Scientist: Which surface does this nanobody cover on its target, the DUF1697 domain-containing protein from Zunongwangia?

The target sequence is: MKTYIAILKGINVGGHKKIMMADLRKMLCEISYIGEVNTYIQSGNIVFKASEENTDVLENLIQQKIADHYGFEVSTIVLSKENLSSIIDSNPYAEEEIKRLHCCFFKTDPILENRQKLETFDASPDAFTVGNSCMYICCATERYSKSNINNSVAEKILKIECTTRNWKTCTKLLEMLENL

The starting nanobody is: EVQLQASGGGFVQPGGSLRLSCAASGYTFNNGIMGWFRQAPGKEREFVSAIVTFGSGKTYYADSVKGRFTISRDNSKNTVYLQMNSLRAEDTATYYCAPAGGWDGNWKPSSFSYWGQGTQVTVSS

This is the structural model for those sequences.
């Protein structure tokens, strides 16, 4: 079995899409290709082993299981340990203050025209760099809520679904994968 | 409209120095990375150097240029520089600058979205 993360979009926010992490772990273990499920905090960060190697298939299995169990859709991004490690190692802002750092993960590959529009977007005073299947953000302050570049801006320009996590969460997930 | 202009190339003898500039208009360097690439006749475009344009300004160099080339930036001029010292014949190439669109941790030409005109550097005795 190989190891993966799954990140869930927009659960447990403002009393909406409520999912208990213990319930989530039990439910995901019922999927025949998935085992050894762990979670980190309540935003839907999942570390697991799977015998299925196609991440699109894993995304669909998890999304369908959640929809069947809870009755609502949750966009899900699955990354292998190797993909997450590559993303983390490639962050050009990694030496900056960690509270300013975020990673916006792309669910699908955007078309070139939309990617180019994002690459030229002026987010001053906040900084960002479009990477492979993600966007690295370095906010000018520690307050992400005031950033001119964020998940919504990326989704609007790229025309795809994205899910953003702070850098502490990204590095913790890789650490958990390394210990699984 | 984004425009990148590389300049400062020329003819120089082995051991000499040149300073290249890359000025941008219609684009601010808040996209994170600016890179220098070069292409000799009949060869593929290859990575030379890159600089993170925000924060600490981390720099990266190809092994072939480490210790001889220095990348820097001037935020007030929206410009990136490449100081090239101890030049060798194998440094002869057209030099290009580009923002880091598509960077994936690998310094390949396909990781950059925009290419300006190049500036020719010729090292010959």
């Amino acid at each position: 079995m190989k190891t993966y993360i799954a990140i869930l979009k927009g659960i447990n926010v403002g009393g909406h899409k409520k999912i208990m992490m213990a319930d989530l772990r039990k439910m995901l273990c019922e999927i025949s290709y998935i085992g050894e499920v762990n979670t980190y905090i309540q935003s839907g960060n999942i570390v697991f082993k799977a015998s299925e190697e196609n991440t699109d298939v894993l995304e669909n299995l998890i999304q369908q299981k959640i929809a069947d169990h809870y009755g609502f859709e949750v966009s899900t991004i699955v990354l292998s340990k190797e993909n997450l490690s590559s993303i983390i190692d490639s962050n050009p802002y990694a030496e900056e203050e960690i509270k300013r750092l975020h990673c916006c993960f792309f669910k699908t590959d955007p078309i070139l025209e939309n990617r180019q529009k994002l690459e030229t977007f002026d987010a001053s005073p906040d900084a960002f760099t479009v990477g492979n299947s993600c966007m690295y953000i370095c906010c000018a302050t520690e307050r992400y809520s005031k950033s001119n570049i964020n998940n919504s801006v990326a989704e609007k320009i790229l025309k795809i679904e994205c899910t953003t996590r702070n850098w502490k969460t990204c590095t913790k997930l890789l650490e958990m994968l390394e210990n699984l | 409209e984004v425009q990148l202009q590389a300049s400062g190339g020329g003819f120089v003898q082995p051991g000499g120095s040149l300073r290249l500039s890359c000025a941008a208009s219609g684009y601010t360097f808040n996209n994170g990375i600016m890179g220098w690439f070069r292409q000799a006749p009949g060869k593929e475009r290859e990575f030379v150097s890159a600089i993170v344009t925000f924060g600490s300004g981390k720099t990266y160099y190809a092994d072939s240029v480490k210790g001889r080339f220095t990348i820097s930036r001037d935020n007030s001029k929206n410009t990136v520089y490449l100081q090239m010292n101890s030049l060798r014949a194998e440094d002869t190439a057209t030099y290009y600058c580009a923002p880091a669109g598509g960077w994936d941790g690998n310094w390949k030409p396909s990781s950059f979205s925009y290419w300006g005109q190049g500036t020719q550097v010729t090292v010959s005795s």

Colleague: It covers a patch running from target S90 through the loop bearing P92, Y93, E95 and E96, across strand residues A127, T129, V130 and C138, to a helix carrying R115, E119 and T120. All structures and outcomes here are computed predictions, with no experimental test behind them. Numbering is sequential along each chain, not by an antibody scheme. Each step edits the best design so far, the working design.

Scientist: What does G55K do in the binder's CDR2?

Colleague: The predicted effect is negative. G55 only grazes target E96, and with lysine there is no reliable binding pose. A nearby acid is evidently no guarantee that a positive charge helps, so glycine stays.

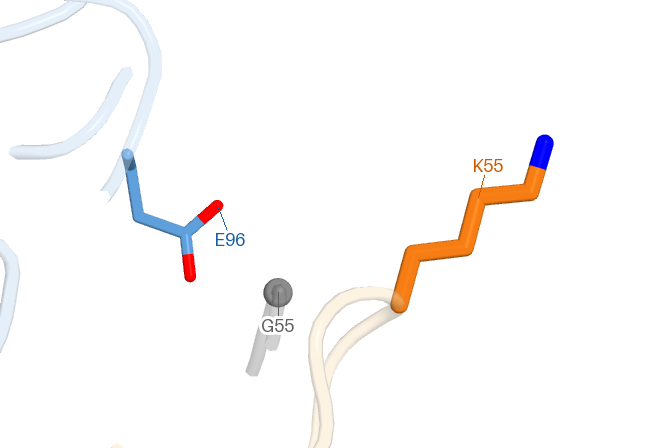
G55K is shown near target E96, with old side chains gray, new ones orange and target residues blue in all close-ups. Dashes in these pictures mark polar contacts in a single prediction; the description keeps to bonds found in a majority of the models.

Scientist: And D104N, in CDR3?

Colleague: It is expected to hurt. D104 rests against target N132 and hydrogen-bonds through its backbone to target S90. Asparagine keeps roughly the shape without the charge, so charge may matter, but the variant's placement is too uncertain to show how. D104 stays.

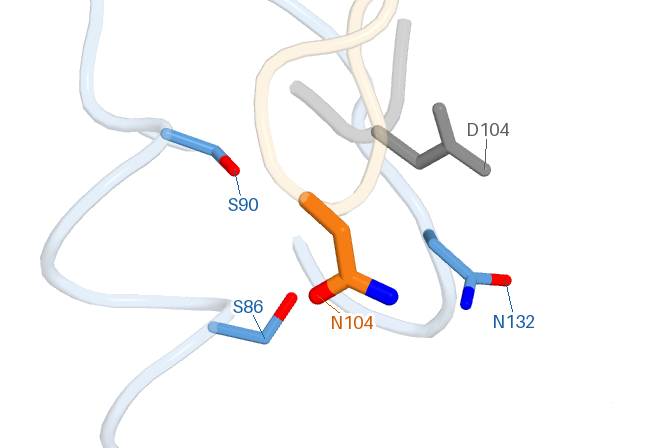
D104N is laid onto the earlier pose beside target S86, S90 and N132.

Scientist: What about S111N, further along CDR3?

Colleague: That variant is predicted to bind far better and becomes the working design. Neither serine nor asparagine keeps a steady contact with the target, and binder W103 loses its packing against target S90. The contacts don't explain the gain.

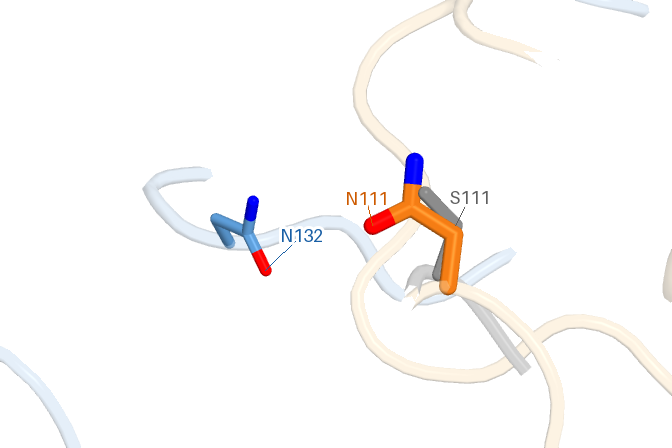
S111N is shown with target N132.

Scientist: How do I33E, S56A and G101N fare together?

Colleague: They are predicted to be strongly deleterious and are dropped. In CDR1, I33 lies against target P92 and T129. Binder S56 hydrogen-bonds to target E96, while G101 skims target R115, E119 and V130. No dependable pose remains. Putting charge into a nonpolar contact or removing the serine hydroxyl could each be costly, but this step cannot separate the edits.

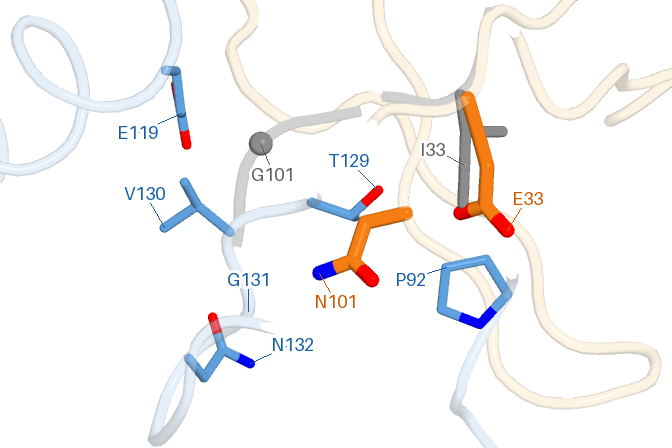
G101N and I33E are laid onto the earlier pose near target P92, E119, T129 and V130.

Scientist: What happens with W103T in CDR3?

Colleague: The predicted effect is strongly negative. W103 sits against target T129, hydrogen-bonds to the backbone of S90, and pairs its own backbone with those of V130 and N132. With threonine, the complex cannot be placed reliably. The large indole probably helps seat the loop for those backbone bonds, and it stays.

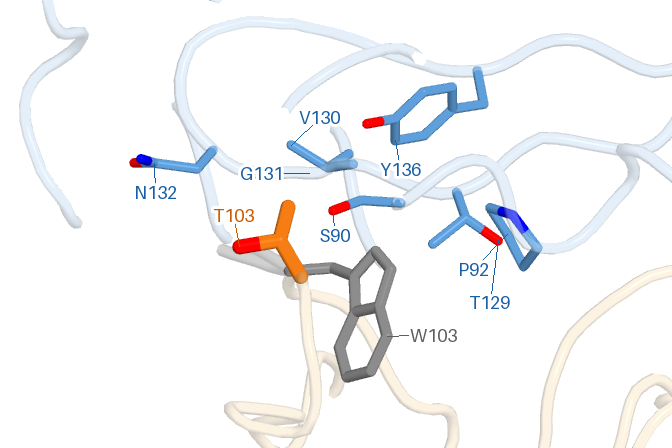
W103T is shown among target S90, P92, T129, V130 and N132.

Scientist: And I33Q, V52Y and W103L in one step?

Colleague: They are expected to hurt badly, and none is kept. Besides altering I33 and W103, this puts a bulky ring where binder V52 meets target Y93. No trustworthy pose emerges. Losing tryptophan may be enough, given the previous step, but leucine is not tried alone.

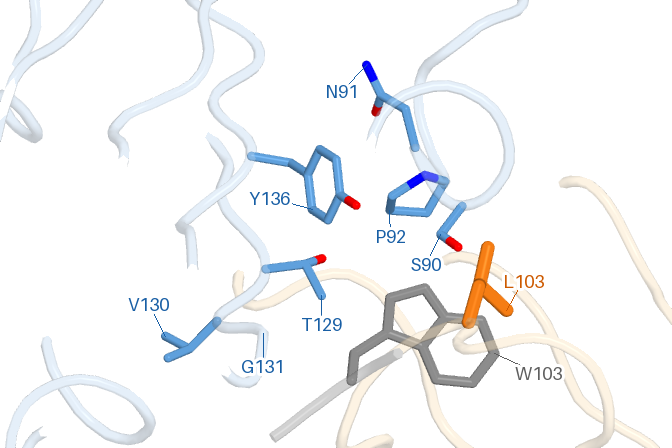
W103L is laid onto the earlier pose near target S90, P92, T129 and V130.

Scientist: What does G105P do in the same loop?

Colleague: The variant is predicted to bind far worse. G105 lightly touches target S90, and the proline version has no well-defined placement. Proline restricts the backbone and removes its amide hydrogen, which may disturb the loop beside W103. Glycine remains.

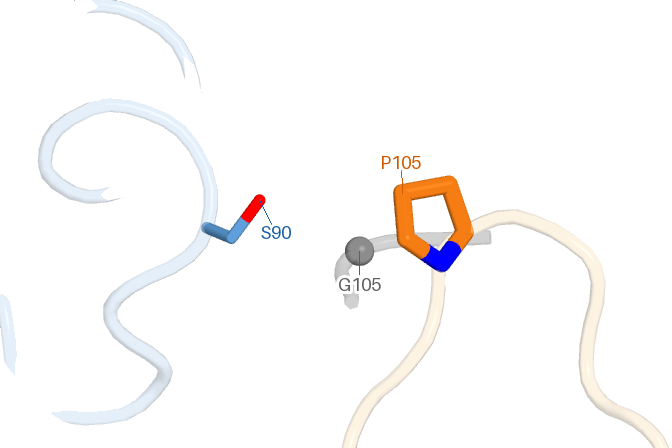
G105P is shown beside target S90.

Scientist: What about N31F, F54Y and A100V, one in each CDR?

Colleague: Their predicted effect is strongly negative, so they are discarded. Binder F54 lies against target A127 and C138, whereas tyrosine only brushes A127, perhaps because its hydroxyl suits that nonpolar spot poorly. Position 31 makes only glancing contacts either way, and position 100 makes no steady ones. The pose shifts, bringing binder I33 onto target Y93 and binder W107 onto P92, but costing contacts that include W103's hydrogen bond to target S90.

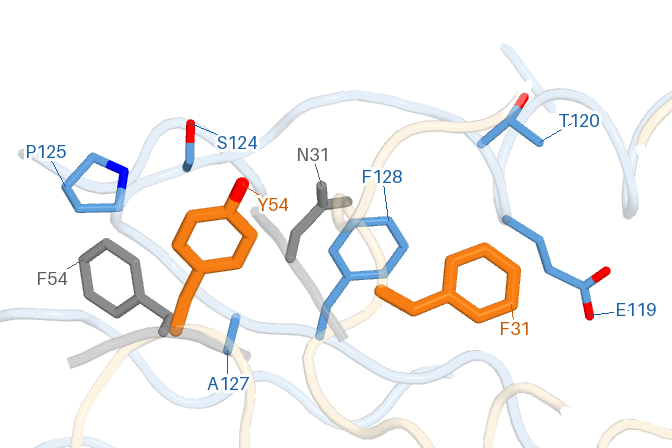
F54Y and N31F are shown near target E119, S124, A127 and F128, with the old binder laid onto the new pose.

Scientist: How about G32K, V52I, A100I and G102Y?

Colleague: The combination is predicted to be beneficial, and all four enter the working design. Binder G102 offers backbone hydrogen bonds to target E119 and V130; in the shifted pose, Y102 instead lies against R115, V130 and G131. Binder I100 reaches target T129, N31 gains contacts with target S124 and the D126 backbone, and W103 again presses on target S90.

There are losses too. K32 lacks glycine's backbone bond to target F128, I52 lacks valine's packing against target Y93, and binder N30, W103 and D104 each lose a hydrogen bond. The new packing plausibly outweighs these, though no single edit can take the credit.

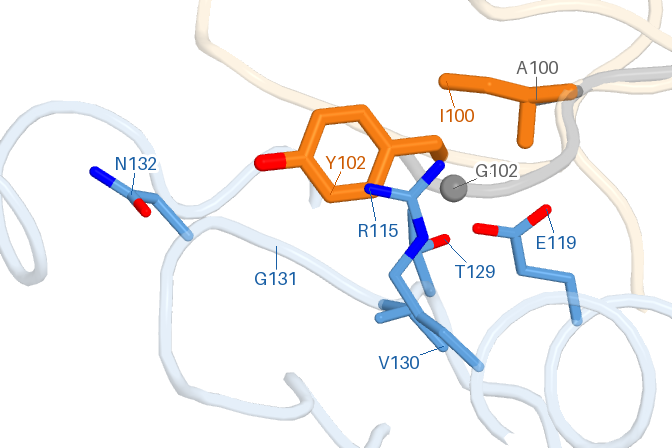
G102Y and A100I are shown near target R115, T129, V130 and G131, with the old binder laid onto the new pose.

Scientist: What follows from F54Y, S56R and Y102G?

Colleague: They are expected to hurt greatly and are set aside. They add a hydroxyl to the ring facing target Y93, A127 and C138, replace the serine bonded to target E96, and strip away the ring covering target R115, V130 and G131. The resulting pose is too uncertain to say which matters most.

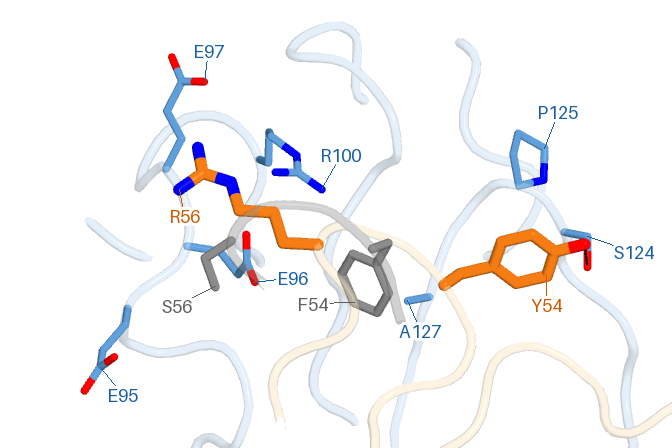
F54Y and S56R are shown near target E95, E96, P125 and A127.

Scientist: And I33F alone?

Colleague: It is predicted to be deleterious. I33 now contacts target P92 and Y93, while phenylalanine contacts P92 and T129. Binder I52 gains packing against P92, but N31 and W103 lose theirs against target S124 and S90, respectively. The larger ring may nudge its neighbours out of place, and isoleucine stays.

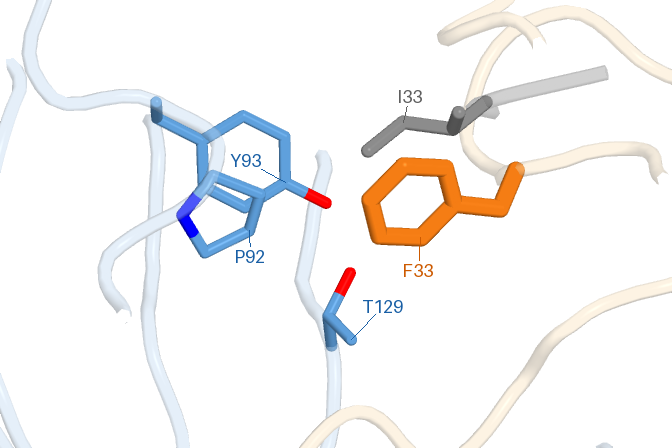
I33F is shown with target P92, Y93 and T129.

Scientist: What does G101D do?

Colleague: The variant is predicted to bind worse and is not kept. Glycine has only light contacts here. Aspartate forms a salt bridge with target R115 but also presses against the negatively charged E119. That repulsion may outweigh the bridge, and binder N31 again loses its packing against target S124.

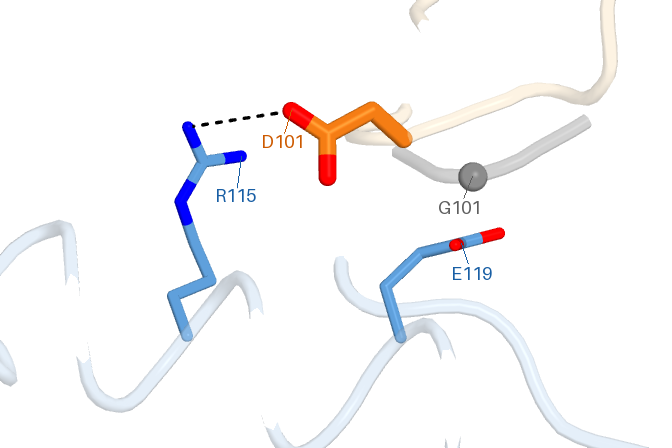
G101D is shown with target R115 and E119.

Scientist: What about S56K, G101N and Y114R?

Colleague: Together they are expected to help, and the working design takes all three. K56 gives up serine's side-chain bond to target E96 but keeps the backbone one, while lying along E95 and hydrogen-bonding to its backbone. Lysine should suit this acidic loop. N101 rests against target E119 without aspartate's like charge. Binder F54 gains contact with target E96, while R114 only grazes target T120, where tyrosine packs. Each edit's share is unresolved.

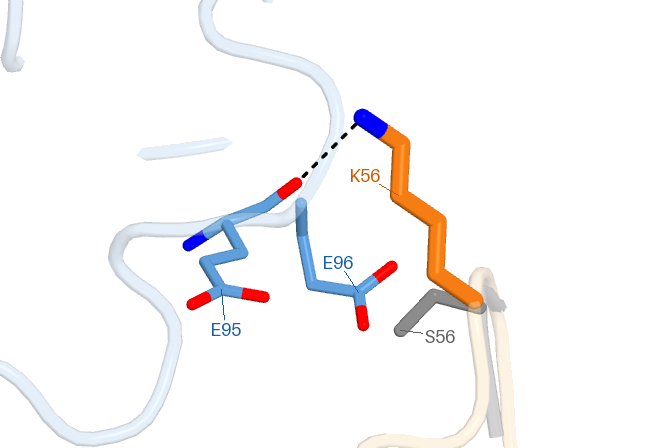
S56K is shown beside target E95 and E96.

Scientist: How do G55H, Y102N and W103S fare?

Colleague: The predicted effect is strongly negative, leaving the working design unchanged. Histidine adds bulk near target E96, and small polar residues replace both CDR3 rings, which cover target S90, P92, R115, V130 and G131. No credible pose results. That fits a need for the aromatic surface, though the histidine may contribute.

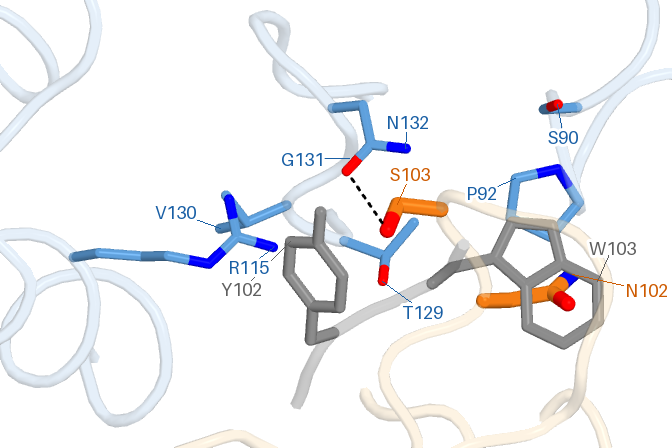
W103S and Y102N are shown among target S90, P92, R115, V130 and G131.

Scientist: And K56S, N101G and Y102L?

Colleague: This variant is predicted to bind far worse and is dropped. S56 regains its bond to target E96, and G101 loses the packing against E119. L102 sits against target S90, away from tyrosine's site, while binder W103 trades S90 for target R115. Since S56 and G101 are both tolerated in earlier working designs, leucine is the likeliest cause of this rearrangement, though it isn't isolated.

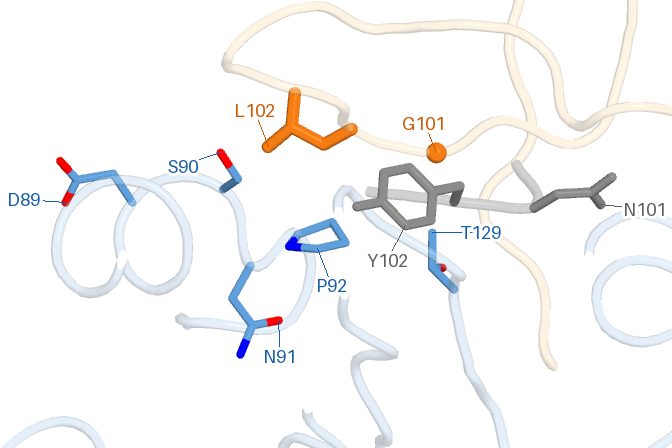
Y102L and N101G are shown near target S90, P92 and T129, with the old binder laid onto the new pose.

Scientist: What happens with F54L?

Colleague: It is expected to hurt. Leucine keeps phenylalanine's contacts with target A127 and C138 but misses Y93 and E96, although binder I52 and K56 pick those up. Being hydrophobic seems insufficient without the ring's reach, so F54 stays.

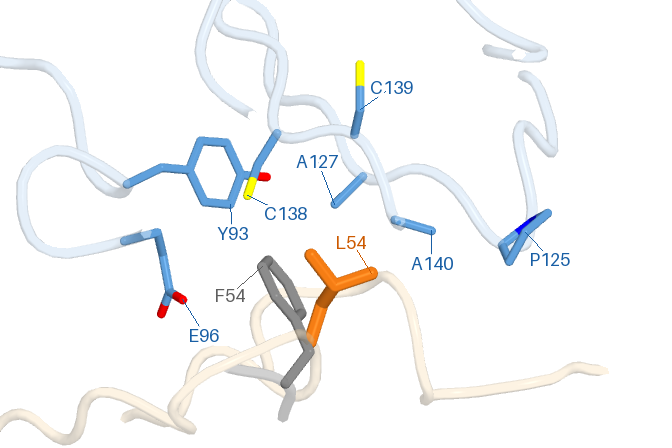
F54L is shown among target Y93, E96, A127 and C138.

Scientist: And G57T, also in CDR2?

Colleague: It is predicted to be strongly deleterious and is not kept. Glycine skims target E96, and threonine has no lasting target contact. Binder F54 loses its packing against E96 and K56 its bond to the target E95 backbone, despite gains elsewhere at target E119 and N132. A branched side chain may distort the CDR2 loop.

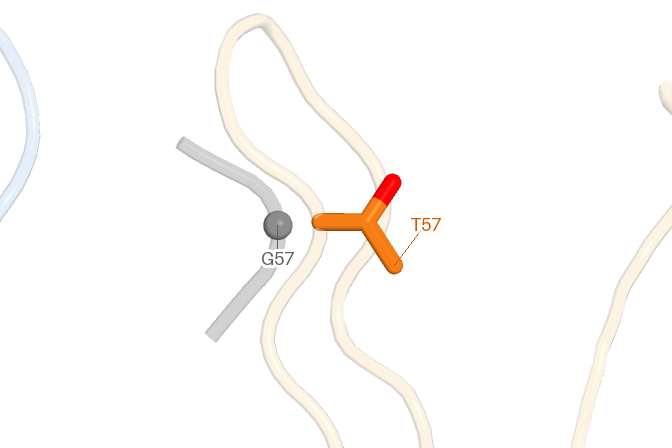
G57T is shown with no target residue close enough to be drawn.

Scientist: Which design comes out best overall?

Colleague: The one carrying G32K, V52I, S56K, A100I, G101N, G102Y, S111N and Y114R. It is predicted to bind far better than the start, with a confidently modelled interface.

Its sequence is: EVQLQASGGGFVQPGGSLRLSCAASGYTFNNKIMGWFRQAPGKEREFVSAIITFGKGKTYYADSVKGRFTISRDNSKNTVYLQMNSLRAEDTATYYCAPINYWDGNWKPSNFSRWGQGTQVTVSS

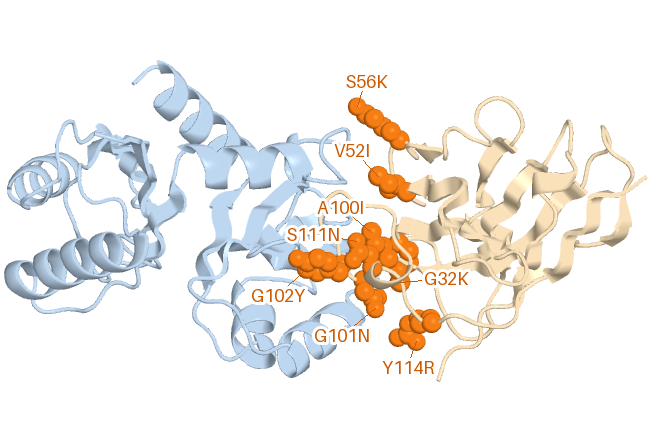
The whole final complex shows the target in pale blue and the binder in pale orange, with side chains that differ from the start as orange spheres.

Scientist: So what does this target want from a binder?

Colleague: The predictions favor three aromatic side chains: phenylalanine at 54 against target Y93, E96, A127 and C138; tyrosine at 102 against target R115, V130 and G131; and tryptophan at 103 against target S90 and P92, its backbone paired with V130. They also favor isoleucine at 33, against target P92 and Y93. Single edits support positions 33, 54 and 103, while the case for 102 rests on combinations.

Around these, the favored design is polar. Binder K56 and K58 engage target E95, the latter through a salt bridge, N31 hydrogen-bonds to the target D126 backbone, and neutral N101 meets target E119. The predictions argue against shrinking the aromatics, enlarging I33, putting an acid at 101, swapping D104 for asparagine, or adding the side chains tried at glycines 55, 57 and 105, which hardly meet the target but may let the loops take the shapes it needs.